Side-chain swaps in a minibinder against an EAL domain-containing protein

The starting design was a 64-residue minibinder with two strands and two helices, set against an EAL domain-containing protein from Shewanella algae. Every structure and every effect on binding described here was computed, not measured.

The target, possibly one domain of the full protein: MKQQEVELVVEITERLSAKIATTAFASIAKLHDFGVKFALDDFEPKGDLRRHWINTACVDYIKLILPRGFEKSEKVRLDFIDYIYQLKNQAQVKVIVEKVETLEQFLAMELVPYDGLQGYLFSQPEKLAQIELHRHAFG

The starting binder: VDIDDLVVQPVGPSPPRRGDVTVFTVSYDLDEDSDEAGLALIQDPEAGLAIIREAKARLRRAVQ

Here is the predicted structure of the unmutated complex.
Amino acid sequence: MKQQEVELVVEITERLSAKIATTAFASIAKLHDFGVKFALDDFEPKGDLRRHWINTACVDYIKLILPRGFEKSEKVRLDFIDYIYQLKNQAQVKVIVEKVETLEQFLAMELVPYDGLQGYLFSQPEKLAQIELHRHAFG
Amino acid sequence: VDIDDLVVQPVGPSPPRRGDVTVFTVSYDLDEDSDEAGLALIQDPEAGLAIIREAKARLRRAVQ
């Protein structure tokens, strides 16, 4: 019986990646083999030193911050859309767009090929124990 | 690493019609002080896997 499945995606921040030695990447690959999913947080379109991790299939998600002026500028929106398509063409990754904070920003997302959204419009990050106390907060 | 210190956030706005899977991101970076918790999770993958599996089980119960 399959009632509700949960997928956990472990975030790898730029600060954490700077602290991780080459051997820690092997640990990421081992965890991924056991079914742990990973996301690169705050991924930079150019010059991100973590970009080779995308091609190793140990990274399942890329988190992108919603660009400034997104809801006000068609050019910003089209550029962002094109960038996400480029990422998905280069690698087998899903995209989470983060820092979606207003309804206007969300409504402007219509043509964006995201796989998920995060931001204060929808939820706030919480400690695991706190979520257990708010069992119906996700509905 | 204490499992109760893990920070999770659902990926919304709701599952984007991808079946019955609810996705959460897990951060081990609570502001500026969480870097060591995340590093510990990766540096000891057997212990890290156990923590992740327990967190997943707790979240599965919470979304029922």

The binder's second strand paired with the target's N-terminal strand, with binder T22, F24 and V26 making backbone hydrogen bonds to target E5, E7, V9 and E11. Binder residues 6 to 12, including the first strand, followed the target from L128 back to G116. The first helix lay against target L16, A24 and I28, while the second brought binder I52, K56 and L59 onto a hydrophobic surface formed by target V6, L8, V10, L128 and I131.

In trial 1, variant I3L/D5H/I42M was predicted to bind about as well as the starting design. In the first helix, M42 traded target A24 for L16 and kept its backbone hydrogen bond to target S27. Near the binder's N-terminus, L3 only grazed target L128, and H5 gave up the salt bridge to target K127. Those loop contacts may have mattered little, or their loss may have been offset. The start remained the working design.

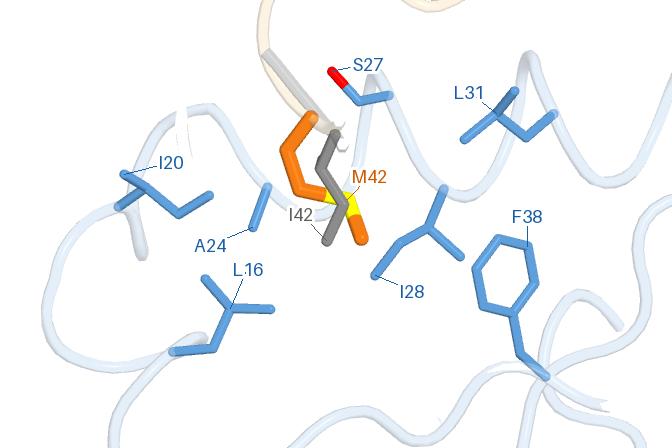
Binder I42M near target L16, A24, S27 and I28, with the old side chain gray, the new one orange and target residues blue. In every panel, a dashed line is a polar contact in that particular model; the description keeps to bonds found in a majority of the models.

In trial 2, D5W/L59W produced far looser predicted binding than the working design. W5 lost the salt bridge to target K127 and found no lasting partner. W59 still met target V6, L128 and I131 but lost L8. Since trial 1 had tolerated losing the same bridge, a poor fit of the broad indole in leucine's place seemed the likelier cause, though neither swap was isolated. Both were dropped.

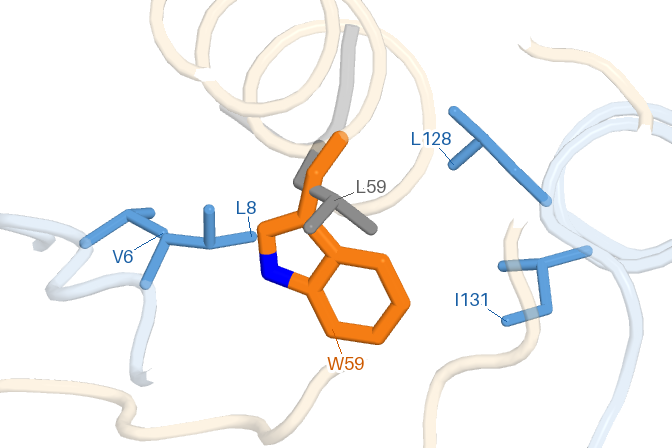
Binder L59W among target V6, L8, L128 and I131.

Where P10Q/A62Q was made, in trial 3, modelled affinity was essentially preserved. In the first strand, proline had rested against target S123 and F138, whereas glutamine offered a backbone hydrogen bond to S123. Binder position 62, in the second helix, only skimmed the target with either side chain. Neither swap was kept.

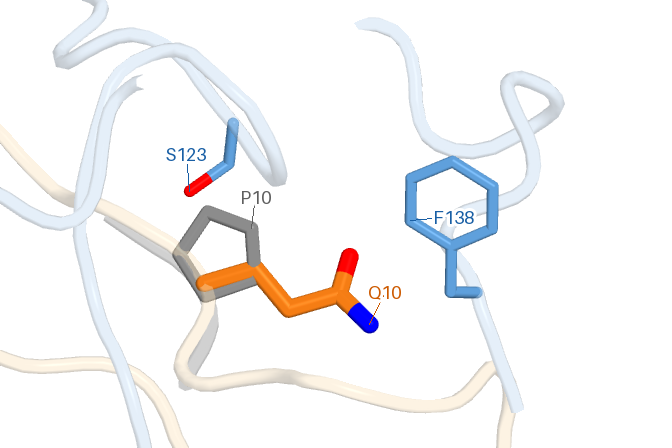
Binder P10Q beside target S123 and F138.

Relative to the working design, S14R/Y28F strengthened the predicted association in trial 4. Binder Y28, just past the second strand, had touched target V10, E11 and L16 and hydrogen-bonded to the E11 backbone. Phenylalanine, lacking the hydroxyl, kept only V10. Binder loop position 14 had no stable partner before or after, while binder D4 gained backbone hydrogen bonds to target L128 and A129. The contacts at the swapped positions did not explain the gain. Both swaps entered the working design.

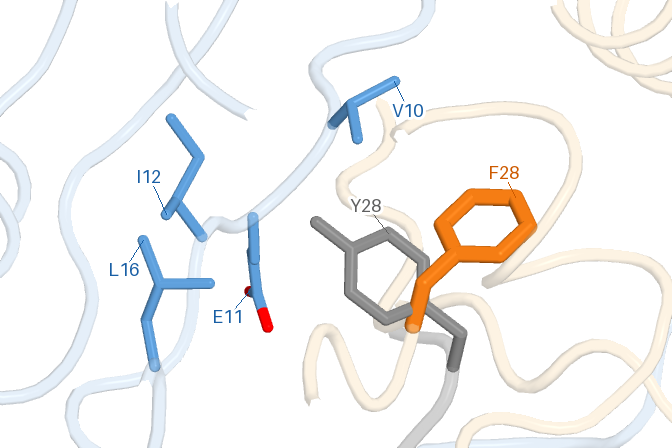
Binder Y28F beside target V10, E11, I12 and L16.

In trial 5, variant V7I/V21T/K56A behaved in the model as the working design's equal. The longer I7 reached beyond target P125 to E126 and K127, and T21 spread from target E5 to V6 and E7. In the second helix, A56 met target L8 where lysine had met V6. Binder D4 lost its backbone bonds, perhaps cancelling any benefit, and the swaps were left behind.

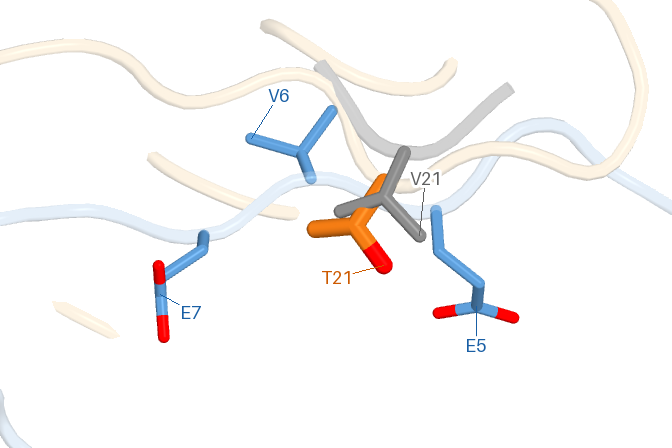
Binder V21T along target E5, V6 and E7.

In trial 6, the predicted grip of the P13V/T25W variant loosened greatly. In the second strand, the small, polar T25 had hydrogen-bonded to target E11 and Q118. Tryptophan lost those bonds while touching a wider area, including target V9, Y61, K63 and I96, and it may have covered polar groups without satisfying them. V13 also lost proline's contact with the rings of target F106 and F122. Either swap could have been responsible, and both were discarded.

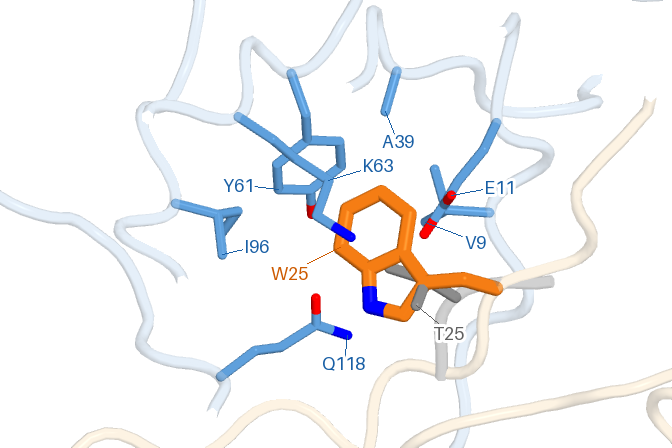
Binder T25W with target V9, E11, Y61, K63, I96 and Q118.

In trial 7, variant G12W/I42T/K56V was computed to be a binder comparable to the working design. W12 retained glycine's backbone bond to target L117 and added contacts with F122 and S123, but binder Q9 lost its hydrogen bonds to that serine, suggesting an even exchange. T42 preserved isoleucine's contacts with target A24 and S27, and V56 met target L8 instead of V6. The working design stood.

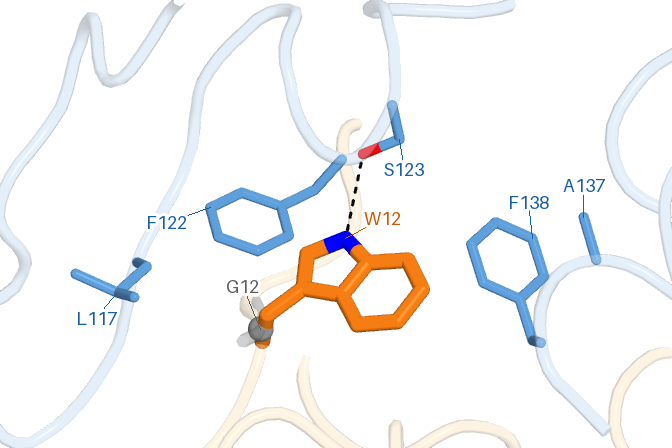
Binder G12W near target L117, F122 and S123.

Compared with the working design, I3P/F24Y/P45S gave roughly equivalent predicted binding in trial 8. Y24 maintained the strand pairing and lay against target V6, its added hydroxyl finding no target partner. S45 sat against target K30 and L31 as proline had, while P3 drew back from target L128. None was carried forward.

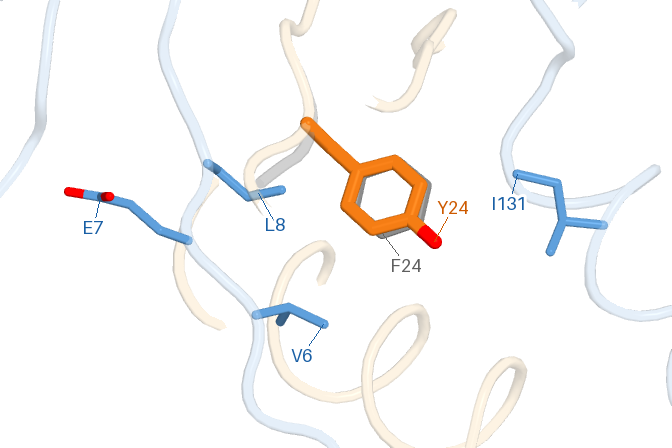
Binder F24Y beside target V6, E7, L8 and I131.

With G12L/V21Y/R53K, in trial 9, expected affinity held about level. L12 added hydrophobic contact with target L117 and F122, but binder P13 lost F122 and F106, so one loop residue seemed to take over from its neighbor. The bulky Y21 left target E5, and K53 lost arginine's faint contact with target F34. These swaps were set aside.

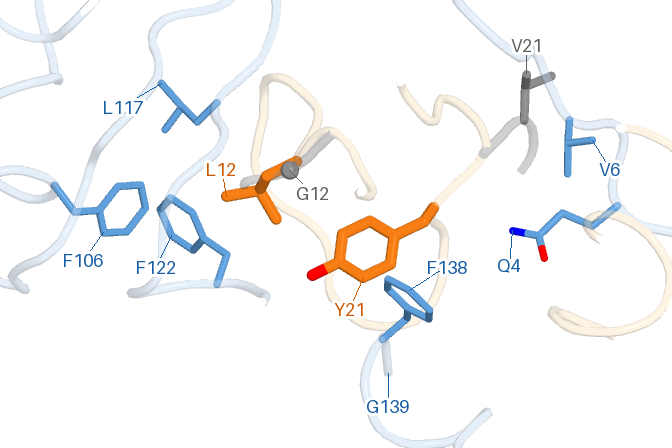
Binder G12L and V21Y with target Q4, V6, F106, L117 and F122.

In trial 10, L41M/K56Q/L59N sharply weakened the modelled association relative to the working design. N59 lost target L128 and met L8, placing a polar amide on a hydrophobic surface. Q56 hydrogen-bonded to the backbone of target V6, and binder position 41 remained peripheral. Earlier trials had tolerated other residues at binder position 56, whereas both variants lacking L59 fared badly. That implicated the leucine without proving the case, and all three swaps were dropped.

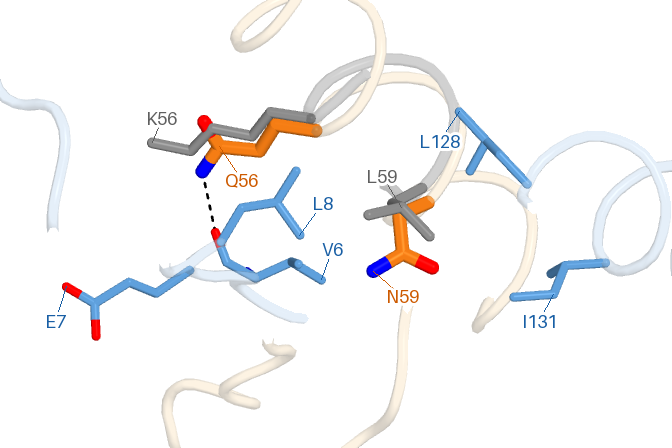
Binder L59N and K56Q with target V6, E7, L8, L128 and I131.

Trial 11 brought T22R/D31T/I42R. It helped predicted binding. R22 kept the backbone pairing with target E5 and E7 and lay against Q4, to which threonine had hydrogen-bonded. Loop residue T31 settled against target R15, although binder D29 lost its salt bridge there. R42 reached target I20 as well as A24, plausibly using its long aliphatic stem, and binder L41 took over the backbone bond to target S27. Binder L59 also regained target V6 and I131. No swap could be credited alone, and all three joined the working design.

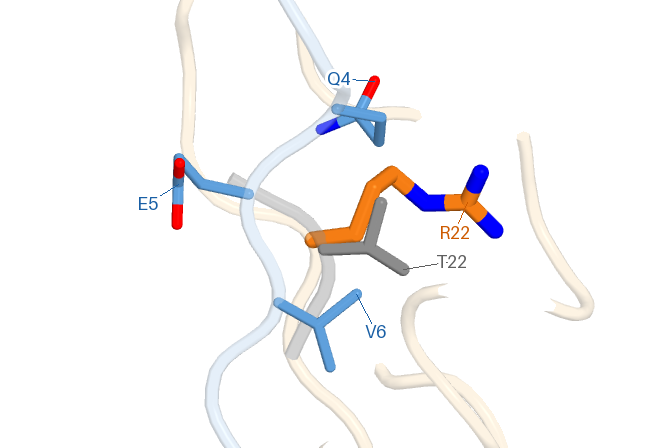
Binder T22R beside target Q4, E5 and V6.

In trial 12, the computed grip of the V7I/V21T/A55V variant neither tightened nor loosened appreciably. I7 again extended to target E126 and K127, and T21 matched valine's contacts. In the second helix, V55 pressed against target L8 and L128, which alanine had only brushed. The extra contact brought no evident benefit, and the swaps were not kept.

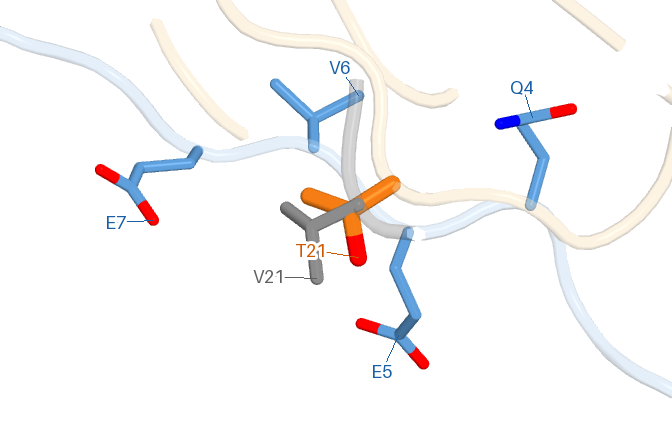
Binder V21T with target Q4, E5, V6 and E7.

In trial 13, variant G12L/S34A behaved much like the working design in the prediction. L12 again covered target L117 and F122, and binder P13 again gave ground, this time at L117. Binder R14 reached target E110, V112 and Y114, as in the other G12 variants, none of which had improved. Binder loop position 34 had no lasting target contact either way. The working design was unchanged.

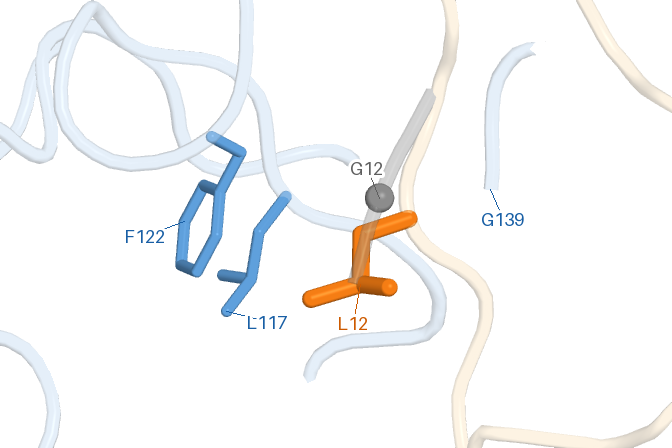
Binder G12L near target L117, F122 and G139.

In trial 14, V7I/R60M produced modelled binding on a par with the working design. In the second helix, M60 stayed against target V6 but lost Q3 and the salt bridge to E5, while I7 added target K127. That bridge therefore appeared dispensable in this setting. Neither swap was adopted.

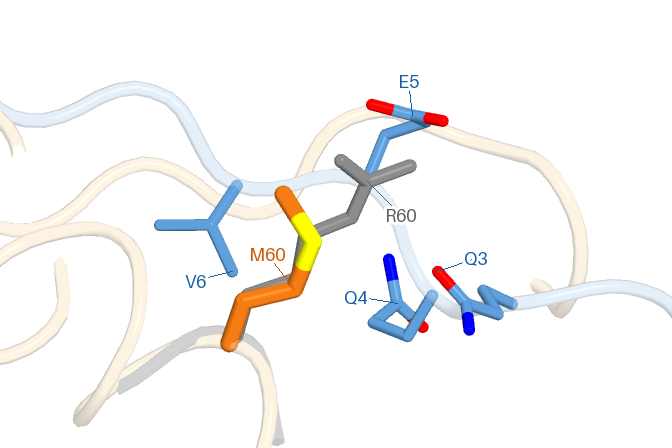
Binder R60M beside target Q3, Q4, E5 and V6.

Where T31W/G48M was made, in trial 15, predicted affinity fell. W31 left target R15 for L16, A24 and I28, and neighboring binder L30 lost target I12. In the second helix, M48 leaned on target L31. Although both new side chains found hydrophobic partners, their bulk may have disturbed the fit of the loop or helix. Both were rejected.

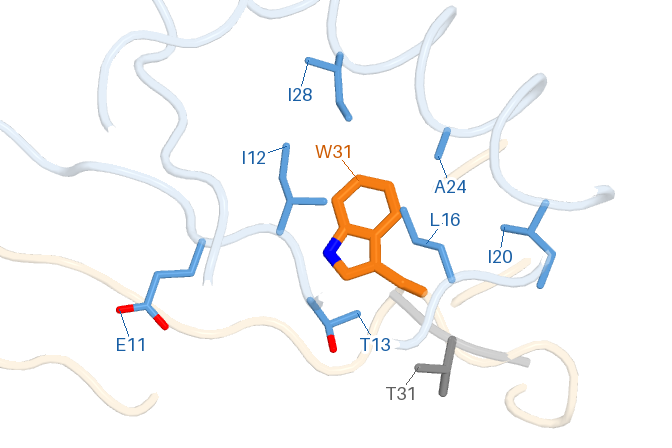
Binder T31W with target I12, L16, I20, A24 and I28.

Relative to the working design, F24Y/L30F left the predicted association about the same in trial 16. Y24 again reproduced phenylalanine's contacts. Loop residue F30 touched target V10 as well as I12, while binder D4 lost its backbone bond to target L128. The pair was not retained.

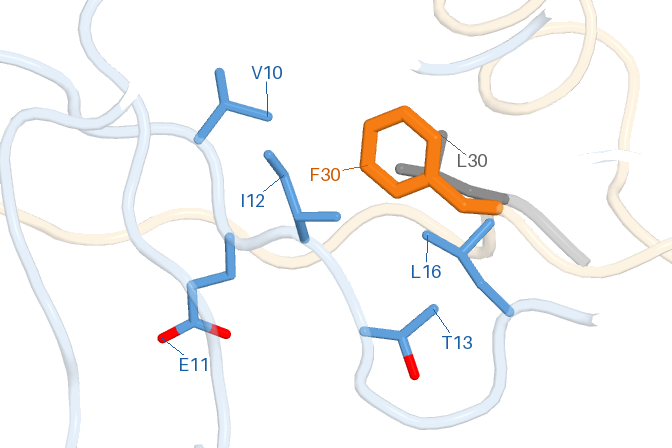
Binder L30F beside target V10, E11, I12, T13 and L16.

The best design overall was thus the one from trial 11, carrying S14R/T22R/Y28F/D31T/I42R. It was predicted to bind far better than the start, with a confidently modelled interface.

Its sequence: VDIDDLVVQPVGPRPPRRGDVRVFTVSFDLTEDSDEAGLALRQDPEAGLAIIREAKARLRRAVQ

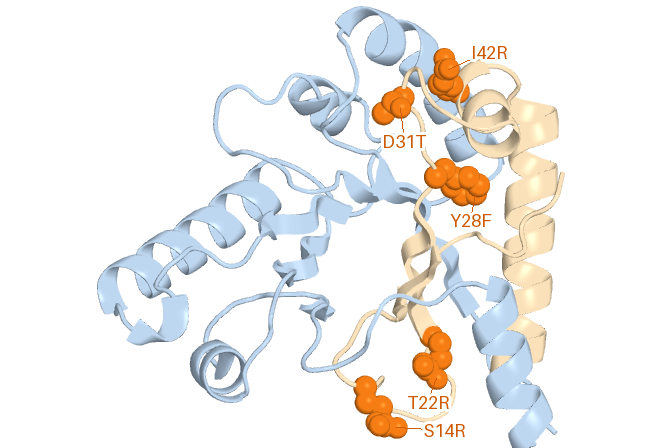
The whole final complex, with the target pale blue, the binder pale orange and side chains that differ from the start as orange spheres.

The predictions favored a binder that paired its backbone with target E5 to E11 through positions 22, 24 and 26, and with target L128, E126 and L117 through positions 6, 8 and 12. Around that frame they favored leucine at binder position 59 for the target's hydrophobic surface, a small hydrogen-bonding threonine at 25 facing target E11 and Q118, and proline at 13 against target F122. Either phenylalanine or tyrosine served at binder position 24. The gains came from R14 with F28, and from R22 with T31 and R42. Because swaps always came in groups, each single-position preference remained an inference.

The predictions disfavored variants with a bulky or polar replacement for binder L59, tryptophan at 25 alongside valine at 13, or added bulk at 31 and 48 together. Larger side chains at binder positions 7, 12, 30 and 55 touched more of the target without improving predicted binding, so added contact alone was a poor guide.